# Reading a nanobody interface with a ferritin-like diiron protein

A tryptophan, its broad indole ring projecting from a helix, marks the site considered here on a ferritin-like diiron domain-containing protein from Chromatiales. The binder is a nanobody. Every structure below is a prediction, and every outcome comes from scoring a modelled interface rather than from measurement.

Target sequence: MSMRSNSRVIGLLGRALQLEMESAQQHMTRASLVSLWGDQALADHLTRLSDEEMGHADLITRQMLLLGYAPPGLSLNPVRPGRNPDEILALSRAHEWETVRFYEESANWFRRFQPDETGALFAHLLEQELGHVRQLGG

Starting nanobody: QVQLVESGGGLVQPGGSLRLSCAASGFTFSDSYMTWVRQAPGKGPEWIAVILSSGYTDRTDSTKGRFTISRDNAKNTLYLQMTSLKPEDTALYYCAKHDGSVSGLYYRGPGTQVTVSS

Here is the predicted structure of the unmutated complex.
């Protein structure tokens, strides 16, 4: 691994991990809330998204360990649970779009400056997060 | 101010083809994420496809293999090439500008009607 570009790469992986853990927590909280409201179909959907985000966090964690780094402690943004199903979907889409922007910018940087396995991971995660935006209604 | 104007809709027989256009102005088109959305009478909006500023695309399963999103940044124009049209594709089609996490608002055009009927 390049010693000089490791700090940028580790920083990007750390940010990715933060975004995925935030998303998992947000989806899980919203799933529980809409389940309490009696909307089990939406709850099941949000639960699947939360599970997929934790799978992404696992992939990111594994990549950090392969590079010789333990994942950092995280400070997650407060959960915004939403007041009704439309707001919940809008908040969830907004978070997914923030994550898409991050992965597109990061994948583009890797493609241009350091095409490697971490870059390939970010491109894969970009594709997955676009799928989440699609599942949330765009 | 953001302006989006769709065109290219019309009446077409099942199995036919149409190309929709969306003329954009009032923002830096090449930096934007652009989306096609449709709305059939009495139904909610259905996201169809997105194209990112990098050119990366994604699409819904219901139109996969039949609809293709593309962009021409020199002409500030978004396209939707539709083939193998079915009656269930009948809807008002809108382009929309997304700026992901920074916007809770979608900027949409007035739409162009696509009617698929024998």
């Amino acid at each position: 691994m390049s010693m000089r570009s490791n700090s940028r790469v580790i920083g990007l992986l750390g940010r990715a991990l933060q975004l995925e853990m935030e998303s998992a927590q947000q989806h899980m909280t919203r799933a529980s809330l809409v389940s309490l409201w009696g909307d089990q179909a939406l709850a099941d959907h949000l639960t699947r998204l939360s599970d997929e985000e934790m799978g992404h966090a696992d992939l990111i964690t594994r990549q950090m360990l392969l590079l010789g780094y333990a994942p950092p402690g995280l400070s997650l943004n407060p959960v915004r649970p939403g007041r009704n199903p439309d707001e919940i979907l809008a908040l969830s889409r907004a978070h997914e779009w923030e994550t898409v922007r991050f992965y597109e910018e990061s994948a583009n940087w890797f493609r241009r400056f350091q095409p490697d396995e971490t870059g390939a991971l970010f491109a894969h995660l970009l594709e997955q997060e676009l799928g989440h935006v699609r599942q949330l209604g765009g | 101010q953001v302006q989006l104007v769709e065109s290219g809709g019309g009446l077409v027989q099942p199995g036919g083809s149409l190309r929709l256009s969306c003329a954009a102005s009032g923002f830096t088109f090449s930096d934007s994420y652009m989306t096609w959305v449709r709305q059939a009478p009495g139904k909610g909006p259905e996201w169809i496809a997105v194209i990112l500023s990098s050119g990366y695309t994604d699409r819904t399963d219901s139109t996969k293999g039949r609809f293709t999103i593309s962009r021409d940044n020199a002409k500030n124009t978004l396209y939707l090439q539709m083939t193998s049209l079915k009656p269930e594709d009948t809807a008002l089609y809108y382009c929309a500008k997304h700026d992901g996490s920074v916007s809770g608002l979608y900027y949409r055009g007035p739409g162009t009607q696509v009617t698929v009927s024998s």

Numbering runs sequentially along each chain, not by an antibody scheme. On the target, Trp97, Val100 and Leu130 offer nonpolar surface, with the charged Arg101, Glu104 and Arg134 nearby and Gly138 ending the chain. All substitutions are in the nanobody. Each variant is built from and compared with the reference, the best design so far, which is initially the starting nanobody.

## H98P

Q: What does proline do in place of His98 in CDR3?

A: H98P is predicted to be strongly deleterious. His98 rests against target Trp97, whereas the variant has no reliable pose. Proline restricts the backbone and lacks an amide hydrogen, so it may distort the base of the loop.

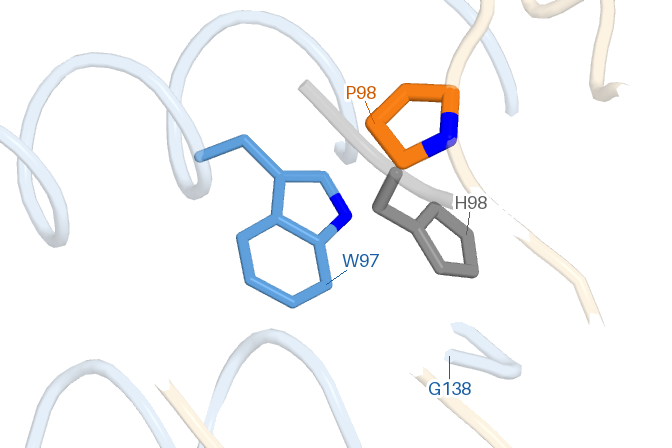
H98P overlaid on the reference pose, with the old side chain gray, the new one orange, and target Trp97 and Gly138 blue. These views use one predicted model apiece and draw its polar contacts as dashes; the text goes by what most predictions agree on, which may be fewer bonds.

## S53Y and Y106F

Q: How do tyrosine at CDR2 position 53 and phenylalanine at CDR3 position 106 fare together?

A: The pair is inferior by the score. It removes the hydroxyls through which Ser53 can hydrogen-bond to target Glu104 and Tyr106 to the target's Gly138 backbone. The new pose is uncertain, and neither substitution can be blamed alone.

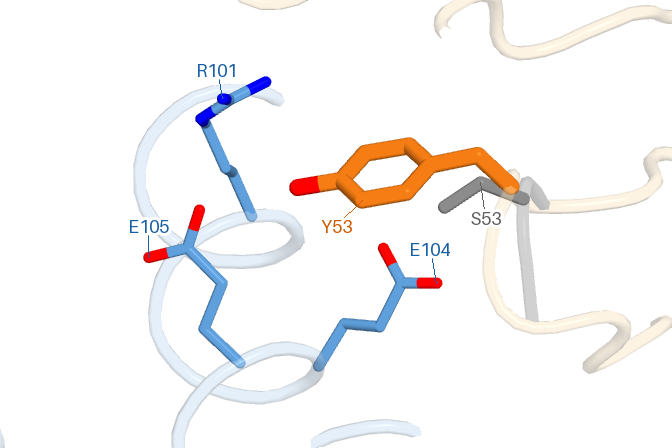
S53Y beside target Arg101, Glu104 and Glu105.

## Y33L

Q: What follows when CDR1's Tyr33 becomes leucine?

A: Predicted affinity decreases with Y33L. Tyr33 lies against target Trp97, Val100 and Glu104 and hydrogen-bonds to that glutamate. The variant cannot be placed with confidence, but leucine lacks both the ring and the hydroxyl that appear to suit this mixed surface.

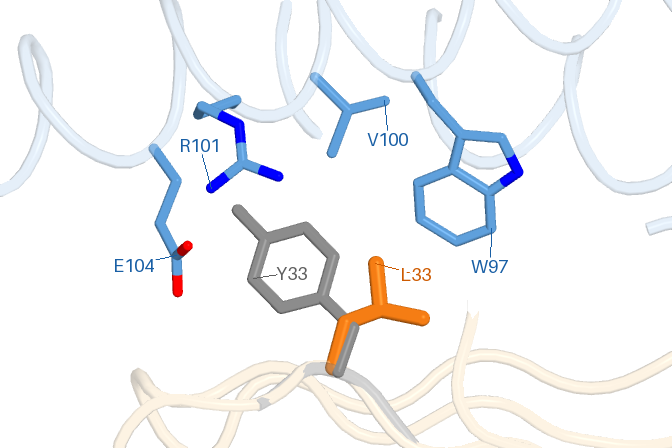
Y33L on the reference pose, with target Trp97, Val100, Arg101 and Glu104.

## L52P

Q: How does proline compare with Leu52 in CDR2?

A: L52P is far inferior by the score. Leu52 nestles among target Val100, Glu104 and Leu130. No dependable pose emerges for proline, which probably covers less of this patch and may bend the loop.

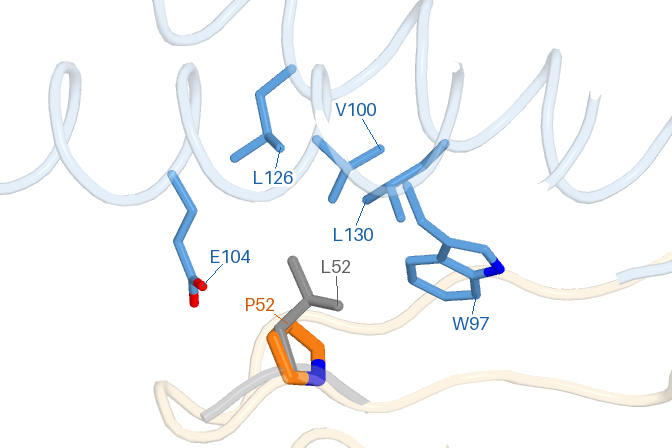
L52P on the reference pose, near target Val100, Glu104 and Leu130.

## Y56T and H98V

Q: What comes of smaller side chains at positions 56 in CDR2 and 98 in CDR3?

A: Predicted affinity increases greatly with Y56T and H98V, and this variant becomes the reference. Tyr56 leans on target Glu127 and Leu130, while Thr56 only grazes Leu130. Val98 keeps histidine's contact with target Trp97. These contacts do not explain the gain, and the credit cannot be divided between the substitutions.

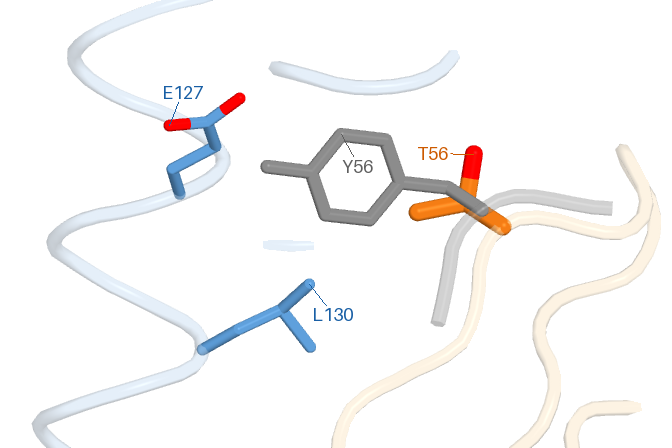
Y56T beside target Glu127 and Leu130.

## Y33K

Q: What is the effect of lysine at CDR1 position 33?

A: Y33K is predicted to be highly deleterious. In this reference, Tyr33 touches target Arg101 as well as Trp97, Val100 and Glu104. Lysine could in principle pair with the glutamate, but no trustworthy pose results. A flexible cation is presumably a poor replacement for a flat ring, especially beside an arginine.

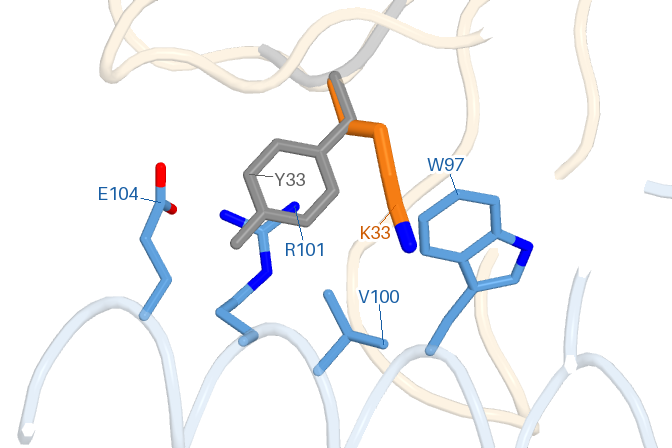
Y33K on the reference pose, with target Trp97, Val100, Arg101 and Glu104.

## Y33L and Y106E

Q: How does leucine at CDR1 position 33 combine with glutamate at CDR3 position 106?

A: Predicted affinity decreases sharply. The variant, whose placement is unresolved, gives up Tyr33 along with Tyr106, which here packs against target Trp97 and hydrogen-bonds to it and to the Gly138 backbone. The earlier Y33L result makes that substitution a suspect, although this pair cannot separate the two.

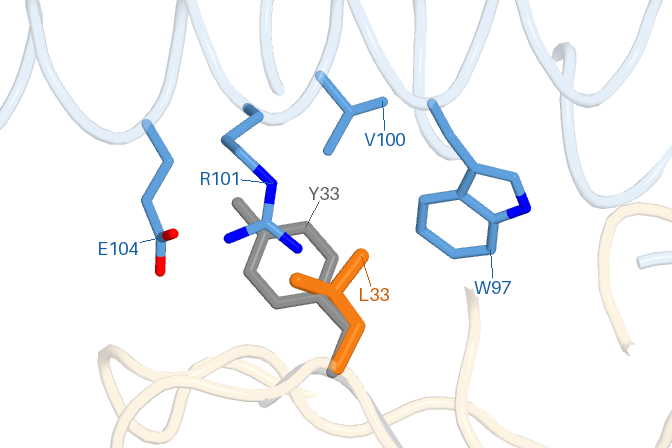
Y33L on the reference pose, facing target Trp97, Val100, Arg101 and Glu104.

## L52F

Q: What happens when CDR2's Leu52 becomes phenylalanine?

A: By the score, L52F is far inferior. Leucine fits against target Val100, Glu104 and Leu130, while phenylalanine yields no convincing pose. Both are hydrophobic, which suggests that size and shape matter here.

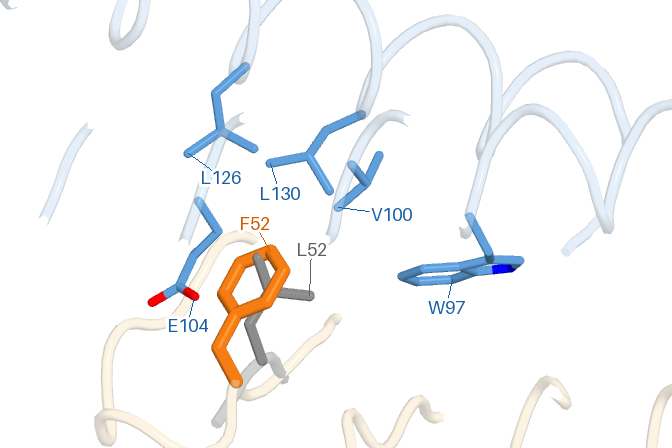
L52F among target Trp97, Val100, Glu104, Leu126 and Leu130.

## D58W

Q: How does tryptophan fare in place of Asp58 in CDR2?

A: D58W brings a large decrease in predicted affinity. Asp58 contacts target Leu130 and forms a salt bridge with Arg134. The variant's pose is uncertain, but losing that charge pair and adding bulk are both plausible causes.

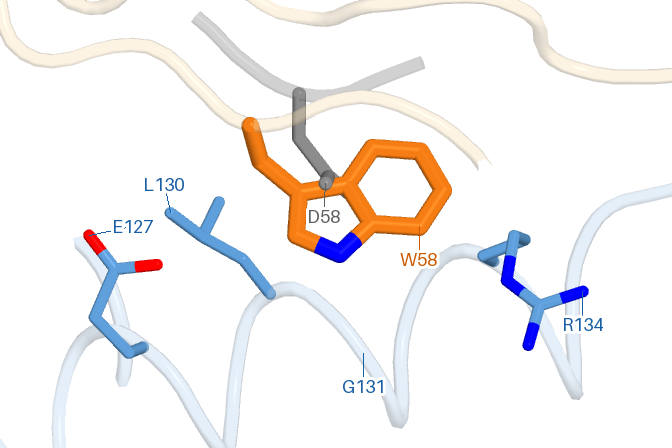
D58W beside target Glu127, Leu130, Gly131 and Arg134.

## V50N

Q: What does asparagine do at CDR2 position 50?

A: V50N is predicted to be strongly deleterious. Val50 sits against target Trp97, and the variant has no reliable placement. Burying a polar amide there would likely cost hydrogen bonds to water without replacing them.

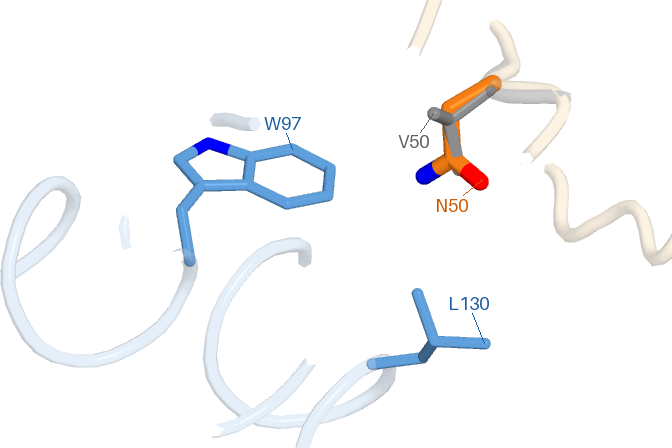
V50N on the reference pose, with target Trp97 and Leu130.

## D58E

Q: What follows from lengthening CDR2's Asp58 to glutamate?

A: D58E is predicted to be about neutral, so the reference keeps aspartate. Glu58 preserves the contact with target Leu130 and the salt bridge to Arg134, and also packs against that arginine. Nanobody Asp61 gains its own bridge to it. Keeping the charge seems sufficient, and the extra contacts bring no clear advantage.

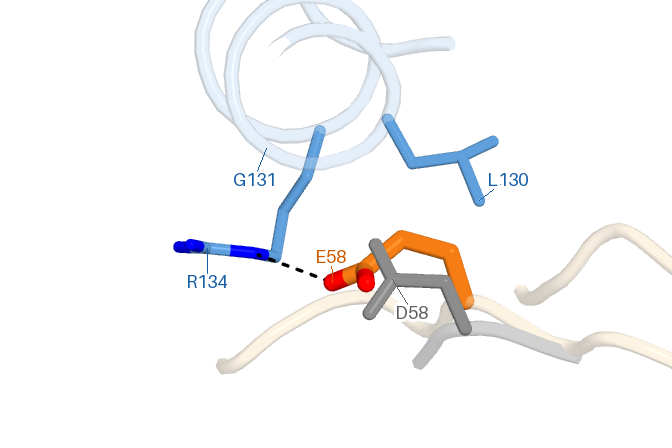
D58E beside target Leu130, Gly131 and Arg134.

## Y106E

Q: How does glutamate at CDR3 position 106 fare alone?

A: Y106E is superior by the score and is carried forward. Tyrosine's contacts with target Trp97 and Gly138 disappear, and Glu106 finds no lasting partner. Elsewhere, nanobody Asp58 gains packing against target Arg134, while framework Trp47 loses contact with target Gly137. These shifts do not readily explain the gain. The result does point to Y33L as the liability in the earlier pair.

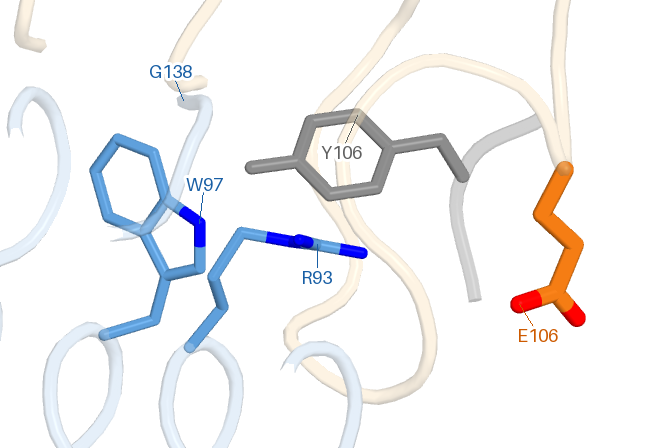
Y106E near target Arg93, Trp97 and Gly138.

## L52W and V98Y

Q: What comes of aromatic side chains at positions 52 in CDR2 and 98 in CDR3?

A: Together, L52W and V98Y greatly decrease predicted affinity. Leu52 here meets target Val100, Glu104, Leu126 and Leu130, and Val98 meets target Trp97. The variant cannot be positioned reliably. Crowding at 52 would agree with L52F, but neither substitution is isolated.

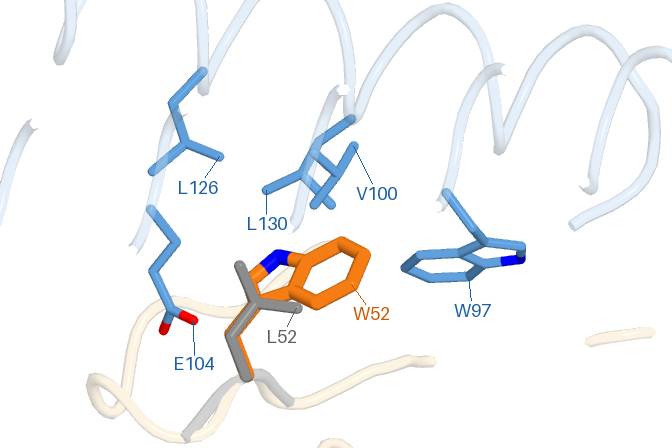
L52W on the reference pose, near target Val100, Glu104, Leu126 and Leu130.

## V98P

Q: How does proline compare with valine at CDR3 position 98?

A: V98P is far inferior by the score. Valine's contact with target Trp97 gives way to an uncertain pose. Since the two residues are similar in size, backbone restriction is the likelier cause, as with H98P.

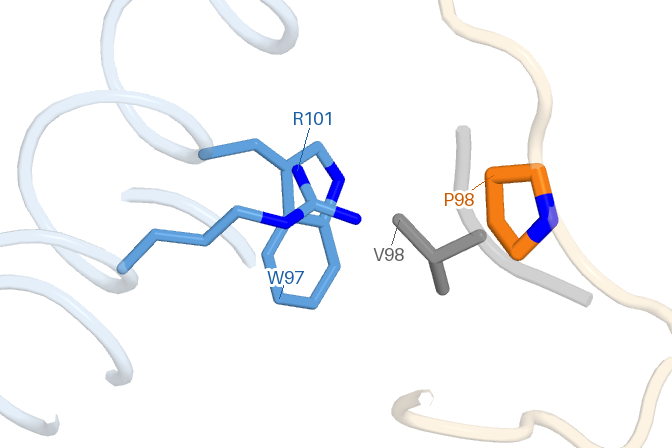
V98P on the reference pose, with target Trp97 and Arg101.

## V98Q

Q: How does glutamine compare with valine at that position?

A: V98Q is predicted to be beneficial and joins the reference. Gln98 still lies against target Trp97 and adds a hydrogen bond, involving backbone, with target Arg101. Further along CDR3, Val102 gains contact with target Ala90. Glutamine may let the loop settle more closely along the helix.

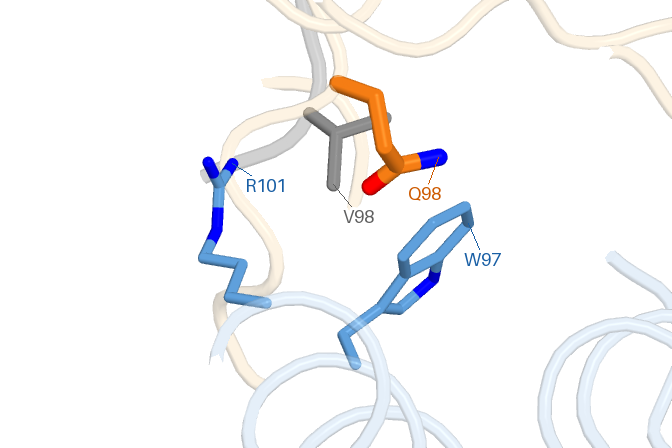
V98Q beside target Trp97 and Arg101.

## Q98P and G100M

Q: What happens with proline at 98 and methionine at 100, both in CDR3?

A: Predicted affinity decreases steeply. Pro98 keeps the contact with target Trp97 but loses the hydrogen bond to Arg101. Met100 presses on both target residues, where Gly100 only brushes them and Ala94, and nanobody Val102 parts from target Ala90. Proline's earlier results make it the likely cause, leaving methionine's own effect unknown.

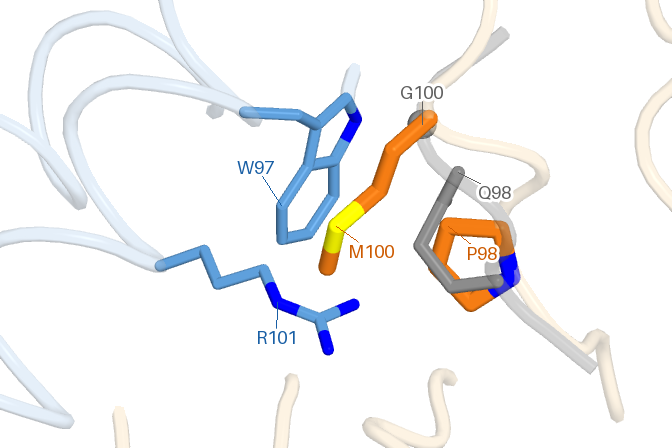
G100M and Q98P beside target Trp97 and Arg101.

## S53F

Q: What does phenylalanine do in place of Ser53 in CDR2?

A: S53F is inferior by the score. Ser53 makes both backbone and side-chain hydrogen bonds with target Glu104. Phe53 keeps only the backbone bond and rests against target Glu104 and Glu105. A nonpolar ring on acidic residues probably cannot repay the lost hydroxyl.

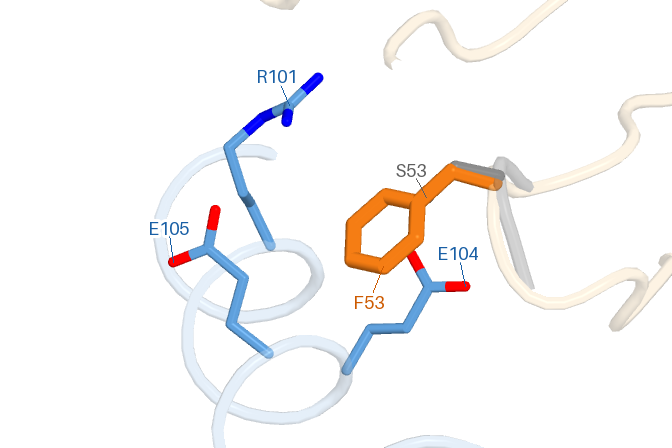
S53F beside target Arg101, Glu104 and Glu105.

## Y33N and V50W

Q: How do asparagine at CDR1 position 33 and tryptophan at CDR2 position 50 fare together?

A: The combination is predicted to be severely deleterious. Tyr33 and Val50 both contact target Trp97, and the tyrosine also reaches target Val100, Arg101 and Glu104. With no credible pose for the variant, the lost ring, the added bulk or both could be responsible.

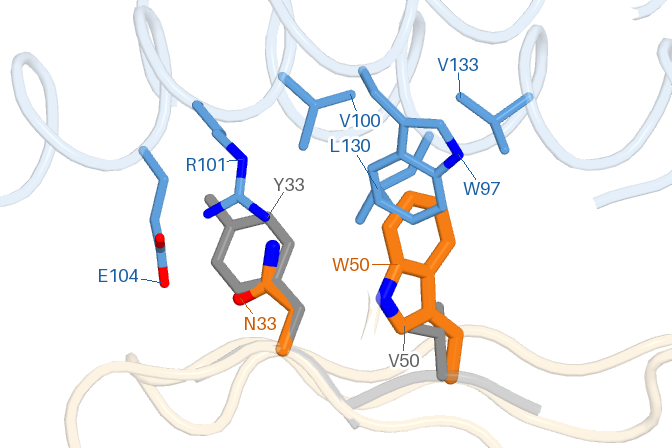
Y33N and V50W on the reference pose, near target Trp97, Val100, Glu104 and Leu130.

## The overall best design

The best design carries Y56T, H98Q (by way of valine) and Y106E, and is far superior to the start by the score. Its interface is modelled with confidence.

Final nanobody: QVQLVESGGGLVQPGGSLRLSCAASGFTFSDSYMTWVRQAPGKGPEWIAVILSSGTTDRTDSTKGRFTISRDNAKNTLYLQMTSLKPEDTALYYCAKQDGSVSGLEYRGPGTQVTVSS

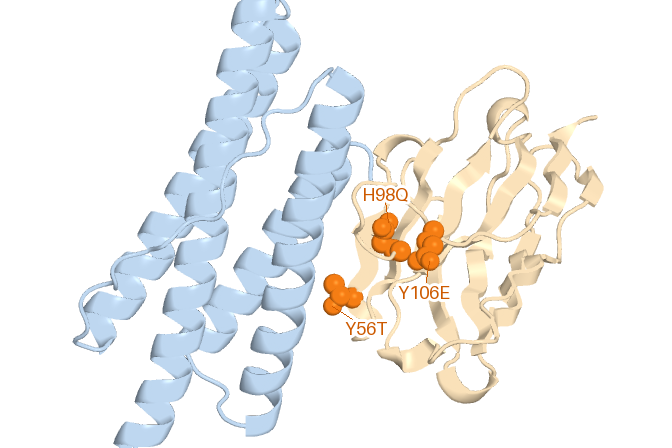
The final complex, with the target pale blue, the nanobody pale orange, and side chains that differ from the start as orange spheres.

## What this target wants from a binder

The predictions favor closely fitted cover for target Trp97, Val100 and Leu130: a tyrosine at nanobody position 33, a small nonpolar valine at 50 and a leucine at 52. At 98, glutamine is preferred among the residues tried, combining contact with target Trp97 and a hydrogen bond to Arg101.

They also favor polar partners for the target's charges. Target Glu104 takes hydrogen bonds from nanobody Tyr33, Ser53 and Ser54, while target Arg134 pairs with either aspartate or glutamate at 58. Nanobody Trp47 lies against target Arg134 and Gly138, and nanobody Val102 against target Ala90 and Leu91, although these two positions and Ser54 remain untested.

The predictions argue against proline at 52 or 98, aromatic bulk at 52, 53 or 58, asparagine at 50, and replacing Tyr33. The tyrosines at 56 and 106 appear dispensable despite touching the target, so a modelled contact alone is weak evidence that a residue adds to predicted affinity.